The starting design is an 89-residue minibinder that lies along a strand of its target, diaminopimelate epimerase from Streptomyces.

Target sequence: MTLAPQPLSLPFAKGHGCENSFLVLPDLDGRLRLTAEAVRHLTDSHTGAGADGILRAVRCADDPEAAAMAQAAEWFMDYRNSDGSLGAMCGNGIRVLSRYLVDTGLCAPGSFSIATRAGIRHVRVPARSHDLQGPVIVAMGAPLFPGPDRITVTAAGTSWPATHVDMGNPHAVVFVDDLADASDLRAAPAAEPTTAYSDGFTTEFVAVRGPGHLALRVHERGVGETRACGTGACAAVAAHRRRTRQSGAAGYRVDLPGGQLHIAVLPDGAMELTGPAVITAQGALHLPGTA

Starting design: MDDDPNTRLIKLEIEKYRADGTQIFEMTERPFPEVFPDRTVDDYVKELGLSEGESAIVHATFVGVDPETGEEKPDEKVTVERRYENPLR

Predicted starting complex, target first:
């Protein structure tokens, strides 16, 4: 596949959520066509600006993939991983995109919705102020606890009981005394029975630090160990509450390698995630042409 | 200027170039001195990851600070240019 025959100038911003970095590419007229090759080029730290992924911001009405969601959300988060593959949803990415949309005046501060490949997500973004880390609140929905009741996770020859939690994606939540017990997580954890997860799963290894305080490591489906996972933090809280028979509204601090997230459990059982979103740079990227 | 306790880095304007002289990107980066007061121009340049033959031009803007109060002096701004290269072998 050939890129454009001459250099392309693409406006961009760069942002971070829990040490997960993104290039935000505004596509205000819906004409940007990102190939896997272009994504790899732009995110590469040598050929491009360096990032873990791309967030193309496009109106749902202007993107055939998102057109069915246009009545529920104005903006579609076209999330691309640095390898060029498509991403469904990323809790770090949606916070960065949400902050960007408000900071640039494309959305008013407050509550609004964003379309993703995993459906509509509702966010609350405060107006820019003296808080330069710009926390963003994301509605994460209520957890589900699919069967079966007895799930065993095995990693590096060690096995643990696990809780199946569904946050819109499947999780296996394991409680450990020490996060180092999960080893290096180079191999994907396995689950028994194999019928518990038909399309793979994300694994959380959770250590309880105290009342309302968890720490975790996450092995994400198809990715490996990541530095932060928003649905993983929610799944950890949900499993912890079930295990300890907690009910009612509560707040939880969740520590991950990439930073800290806060999970609020609302009276109806739905969860809200609060996390950082920082826009650190803006400019233009120049793709090489075919000259 | 990076090591002057009476100044604070507040903006970088960065241009990064390929070995053939064409531009990879241009961007304005906002240091967060309220959060990261000790990051230098060289720290930001290190993150650019210049490969063999690549170069960057950085315009760094500093603001004066009152040595007794730490308050910025908005009328005392200086922009300096620094050039960085990773030469061909």
């Amino acid at each position: 596949m050939t890129l454009a025959p001459q250099p392309l100038s693409l406006p961009f911003a760069k942002g971070h959520g829990c040490e997960n970095s993104f290039l935000v590419l505004p596509d205000l007229d819906g004409r940007l066509r990102l190939t896997a090759e272009a994504v790899r080029h732009l995110t590469d730290s040598h050929t491009g600006a360096g990032a873990d992924g791309i967030l193309r911001a496009v109106r749902c009405a202007d993107d055939p993939e998102a057109a069915a969601m246009a009545q529920a959300a104005e903006w579609f988060m076209d999330y691309r991983n640095s390898d060029g593959s498509l991403g469904a949803m990323c809790g770090n990415g949606i916070r960065v995109l949400s902050r960007y949309l408000v900071d640039t005046g494309l959305c008013a501060p407050g509550s609004f919705s964003i379309a993703t490949r995993a459906g509509i997500r509702h966010v609350r973004v405060p107006a820019r102020s003296h808080d330069l880390q710009g926390p963003v609140i994301v509605a994460m929905g209520a957890p589900l606890f699919p069967g079966p009741d007895r799930i065993t996770v095995t990693a590096a020859g060690t096995s643990w009981p696990a809780t199946h939690v569904d946050m819109g994606n499947p999780h296996a939540v394991v409680f450990v005394d020490d996060l180092a017990d999960a080893s290096d997580l180079r191999a994907a954890p396995a689950a028994e029975p194999t019928t518990a997860y038909s399309d793979g799963f994300t694994t959380e290894f959770v250590a309880v630090r105290g009342p309302g305080h968890l720490a975790l490591r996450v092995h994400e489906r198809g990715v490996g160990e990541t530095r932060a996972c928003g649905t993983g933090a929610c799944a950890a809280v949900a499993a912890h509450r079930r295990r300890t028979r907690q009910s009612g509204a509560a707040g939880y601090r969740v520590d991950l390698p990439g930073g800290q997230l806060h999970i609020a459990v609302l009276p109806d059982g739905a969860m809200e995630l609060t996390g950082p979103a920082v826009i650190t740079a803006q400019g233009a990227l120049h793709l090489p042409g075919t000259a | 200027m990076d090591d002057d306790p009476n100044t604070r880095l507040i903006k970088l304007e960065i241009e990064k170039y390929r070995a053939d002289g064409t531009q990879i990107f241009e961007m304005t980066e906002r240091p967060f001195p309220e959060v990261f007061p000790d990051r230098t121009v060289d720290d930001y340049v290190k993150e650019l990851g210049l490969s063999e033959g690549e170069s960057a031009i950085v315009h760094a803007t500093f603001v004066g600070v009152d040595p007794e109060t730490g308050e910025e002096k908005p009328d005392e701004k200086v922009t300096v240019e620094r050039r960085y290269e990773n030469p061909l072998r």

All structures and changes in binding described here come from prediction, not measurement. The binder's second strand pairs with the target through backbone hydrogen bonds, joining binder Ile24, Glu26, Thr28 and Arg30 to target His286, Ala284, Gln282 and Thr280, respectively. Between them, binder Phe25, Met27 and Glu29 rest against the target surface. At one end, binder Phe32 meets a largely nonpolar patch; at the other, binder Lys16, Gly49 and Ser51 hydrogen-bond to the target loop carrying Ser45 and His46.

## Variant 1: E29Y and R30H

These swaps replace binder Glu29, which touches target Ala281, and binder Arg30, whose backbone pairs with target Thr280. Predicted affinity decreases. Tyr29 reaches target Thr280 as well as Ala281, and His30 keeps the pairing while adding a hydrogen bond to target Gln282. The added contacts do not explain the decline, and the starting design is retained.

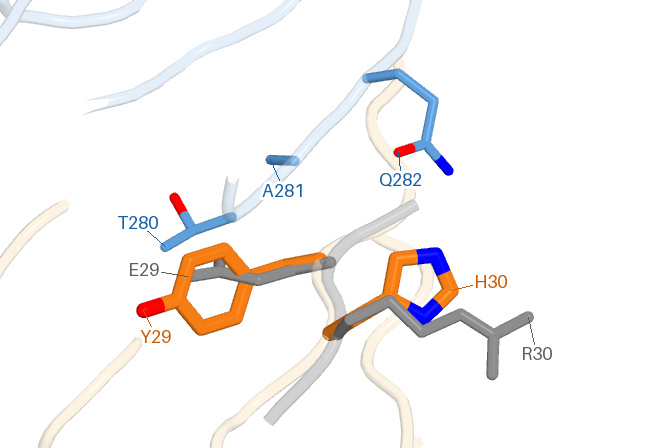
E29Y and R30H near target Thr280, Ala281 and Gln282, with old side chains in gray, new ones in orange and target residues in blue. Only one of the repeated predictions is pictured each time, with dashes for its possible hydrogen bonds; the text goes by what most predictions agree on, which may be fewer bonds.

## Variant 2: E26S and F32H

Binder Glu26 pairs with target Ala284, while binder Phe32 lies against target Leu132, Val278 and Thr280. With both swapped, the variant comes out ahead in the prediction and becomes the best design so far. Ser26 preserves the pairing. His32 leaves Leu132 but hydrogen-bonds to the backbone of target Ile279, and binder Phe36 now meets target His16. A ring able to both pack and hydrogen-bond may suit this site, although neither swap can be credited alone.

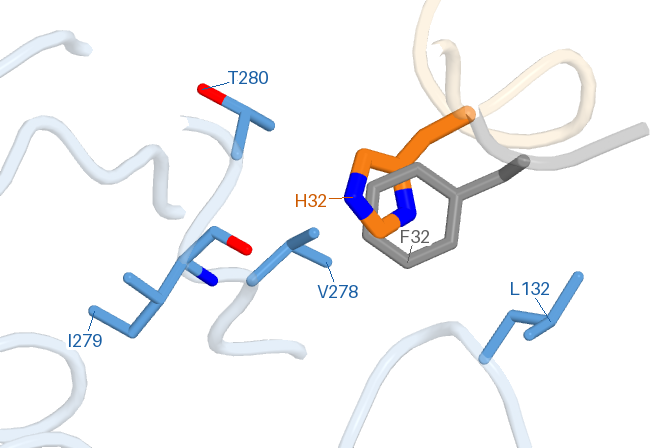
F32H beside target Leu132, Val278, Ile279 and Thr280.

## Variant 3: F25M and S26T

Binder Phe25 sits against target Gly48, Ala49 and Leu285, and binder Ser26 pairs with target Ala284. The swaps are predicted to be tolerated, without gain, and are not kept. Met25 trades target Gly48 for Phe12, and Thr26 maintains the pairing. A flexible hydrophobic side chain can apparently stand in for the ring.

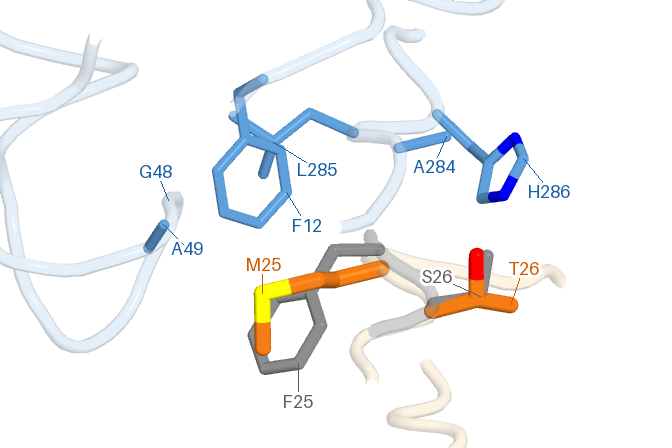
F25M and S26T among target Phe12, Gly48, Ala49, Ala284 and Leu285.

## Variant 4: E29R

This swap reverses the charge of binder Glu29, which contacts target Ala281. The variant is inferior by the score. Arg29 still touches Ala281, but binder His32 loses target Thr280 and binder Phe36 loses target His16, suggesting that the neighboring binder loop is disturbed.

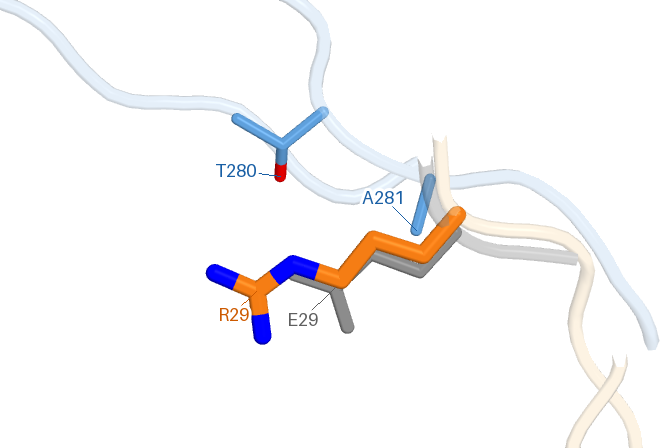
E29R next to target Thr280 and Ala281.

## Variant 5: R18K and E47K

Binder Arg18 hydrogen-bonds to the backbone of target His286 and leans on Pro288, whereas binder Glu47, in the helix, only grazes target Ser45. The variant is expected to be a weaker binder. Neither lysine holds a lasting target contact. Losing arginine's reach and guanidinium group is a plausible cause, though the helix swap may contribute.

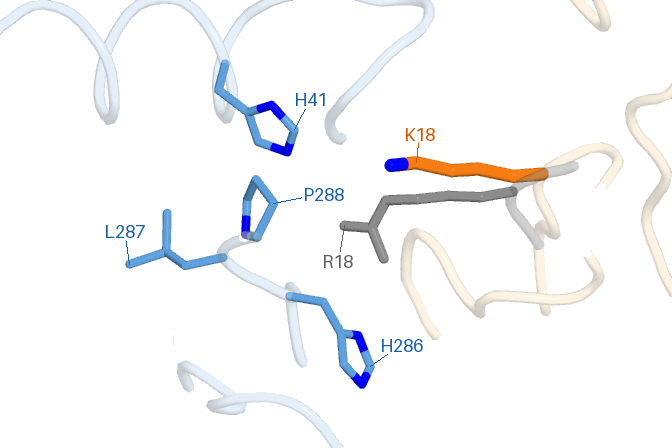
R18K near target His41, His286, Leu287 and Pro288.

## Variant 6: E34A

Binder Glu34 sits in a loop near target Asp131, another negative charge. Alanine leaves predicted affinity about the same and is not adopted. Ala34 contacts target Leu132 and Gln133, while binder His32 exchanges target Thr280 for Leu132. The repulsion may be minor, or its relief offset by the rearrangement.

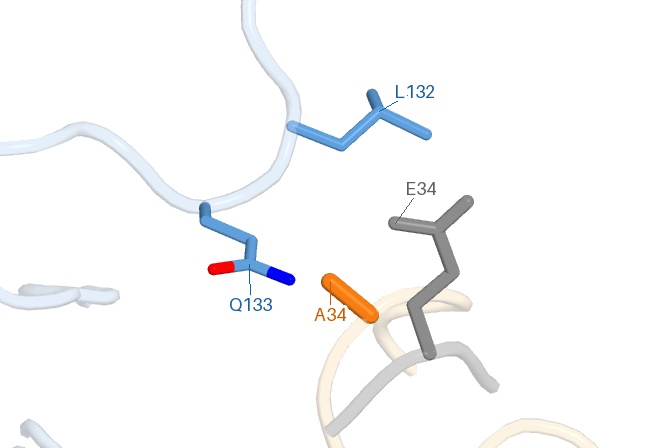
E34A beside target Leu132 and Gln133.

## Variant 7: I24V and S51F

Binder Ile24 touches target Gly48 and pairs with His286; binder Ser51 hydrogen-bonds to target His46. The variant draws level in the prediction, so the best design so far stands. Val24 keeps isoleucine's contacts, and Phe51 rests against His46, perhaps replacing the lost hydrogen bond with packing of similar value.

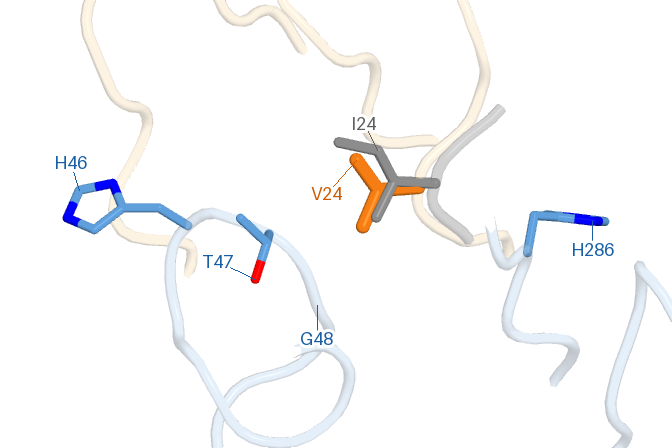
I24V near target His46, Thr47, Gly48 and His286.

## Variant 8: K16M and L48V

In the best design so far, binder Lys16 hydrogen-bonds to the backbone of target Ser45 and His46, residues that binder Leu48 only brushes. Predicted affinity decreases sharply. The variant cannot be placed reliably on the target, so its contacts are unknown. Methionine cannot donate lysine's hydrogen bonds, a likely cost, but valine may also unsettle the binder's helix.

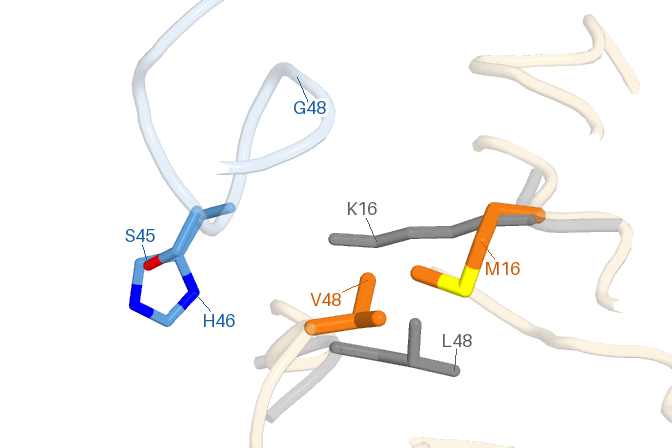
K16M and L48V, superimposed on the earlier design's pose, with target Ser45, His46 and Gly48.

## Variant 9: K16H and S51N

Both swaps face the same target loop, where binder Lys16 bonds to the backbone and binder Ser51 to target His46. Together they are predicted to be severely damaging, and no trustworthy bound arrangement emerges. Histidine, shorter and mostly uncharged, probably cannot replace lysine's amino group, although an effect of Asn51 cannot be excluded.

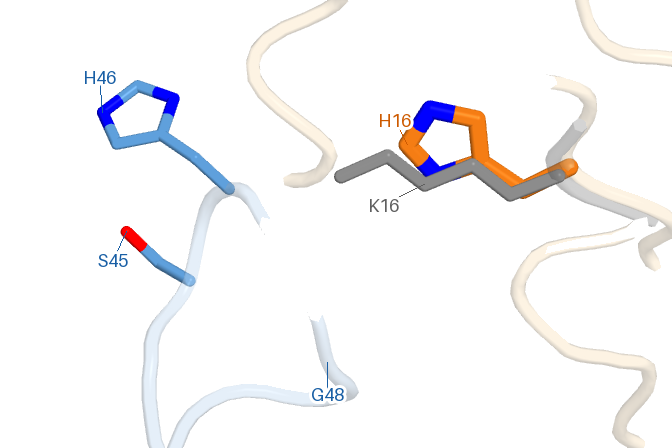
K16H with target Ser45, His46 and Gly48.

## Variant 10: R30S

Binder Arg30 pairs with target Thr280 through its backbone. The serine variant comes out behind in the prediction. The pairing survives, so the contacts offer no clear explanation; with the first variant, this hints that the arginine side chain itself is useful.

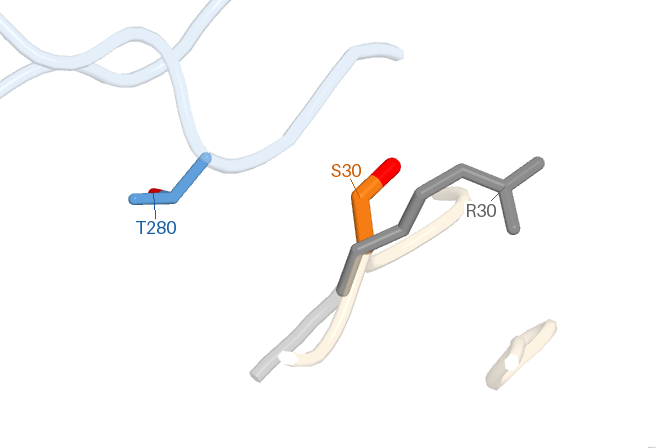
R30S opposite target Thr280.

## Variant 11: K16P and I24M

These swaps replace binder Lys16, bonded to target Ser45 and His46, and binder Ile24, which meets target Gly48 and His286. The variant is far inferior by the score, and its placement is uncertain. Proline removes the amino group and may distort the binder's first strand. Every variant lacking Lys16 has fared very poorly, which implicates that residue, though each carries a second swap.

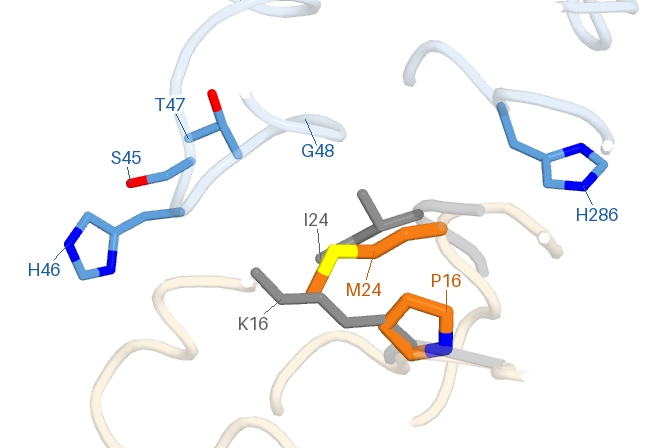
K16P and I24M, overlaid on the earlier design's pose, with target Ser45, His46, Gly48 and His286.

## Variant 12: Q23E and H32Q

Binder Gln23 touches and hydrogen-bonds to target His286, while binder His32 contacts target Val278, Thr280 and the Ile279 backbone. A weaker binder is expected from these swaps. Glu23 stays against His286 without the hydrogen bond, and Gln32 merely skims target Leu132 and Val278. Binder Phe36 also loses target His16. Either site could account for the decline.

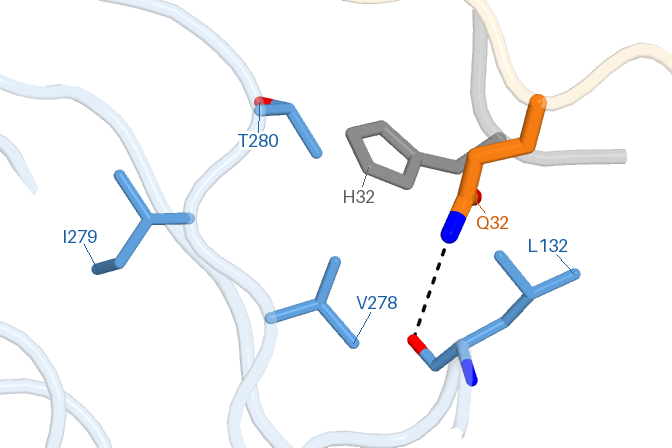
H32Q near target Leu132, Val278, Ile279 and Thr280.

## Variant 13: V35F

This swap enlarges binder Val35, a loop residue resting on target Val278. It is predicted to be damaging. Phe35 keeps Val278 and adds target Gln133, but binder Phe36 parts from target His16, so the larger ring may displace its neighbor.

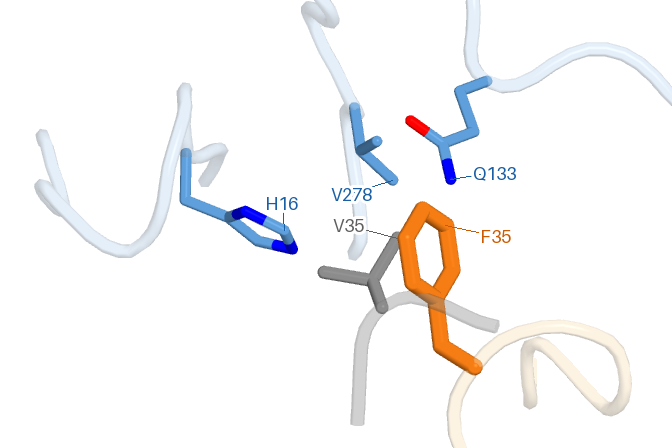
V35F among target His16, Gln133 and Val278.

## Variant 14: E47M

Binder Glu47 makes only glancing contact with target Ser45. With methionine there, predicted affinity decreases. Met47 has no persistent target contact, and so small an interface change explains little. Since the variant containing E47K also fell behind, glutamate may help through its charge or by supporting the binder's fold.

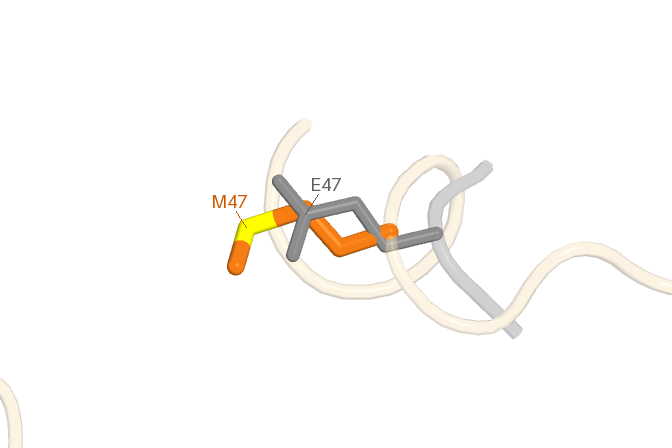
E47M on the binder, with no target residue close enough to be drawn.

## Variant 15: E54Q

Binder Glu54, on the third strand, lies at the fringe of target His46. The glutamine variant is superior by the score and is carried forward. Gln54 hydrogen-bonds to the His46 backbone, probably because its amide can donate to a carbonyl oxygen, as a charged carboxylate cannot.

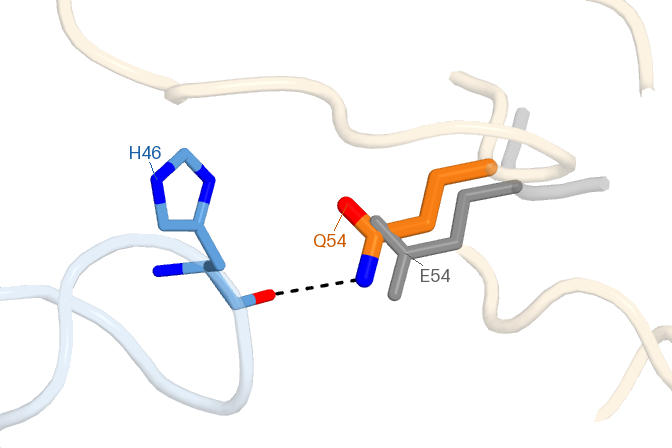
E54Q beside target His46.

## The resulting design

The overall best design carries E26S, F32H and E54Q. It is expected to be a much stronger binder than the starting design, and its interface is modelled with confidence.

Final design: MDDDPNTRLIKLEIEKYRADGTQIFSMTERPHPEVFPDRTVDDYVKELGLSEGQSAIVHATFVGVDPETGEEKPDEKVTVERRYENPLR

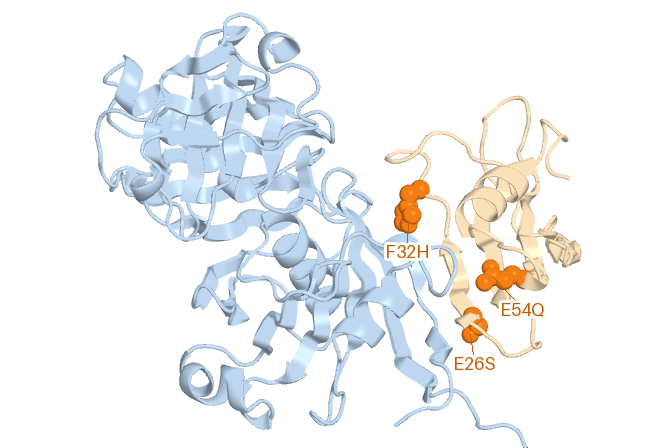
The whole final complex, with the target in pale blue, the binder in pale orange and the side chains changed by E26S, F32H and E54Q as orange spheres.

The predictions favor a binder that pairs with the target strand through positions 24, 26, 28 and 30, with hydrophobic side chains at 24, 25 and 27. Conservative changes at 24 to 26 appear tolerated, whereas Glu29 and Arg30 are best retained. The target's Ser45–His46 loop seems to want hydrogen-bond donors, notably binder Lys16 and Gln54, while target His286 is well served by binder Arg18 and Gln23.

Near target Val278, the preferred binder loop has histidine at 32, a compact valine at 35 and Phe36 within reach of target His16. His32 was gained only together with Ser26, and its bond to target Ile279 is not evident in the final model. The predictions argue against removing Lys16, reversing the charge at 29, adding bulk at 35 or replacing Glu47, and against assuming that added contacts alone improve a design.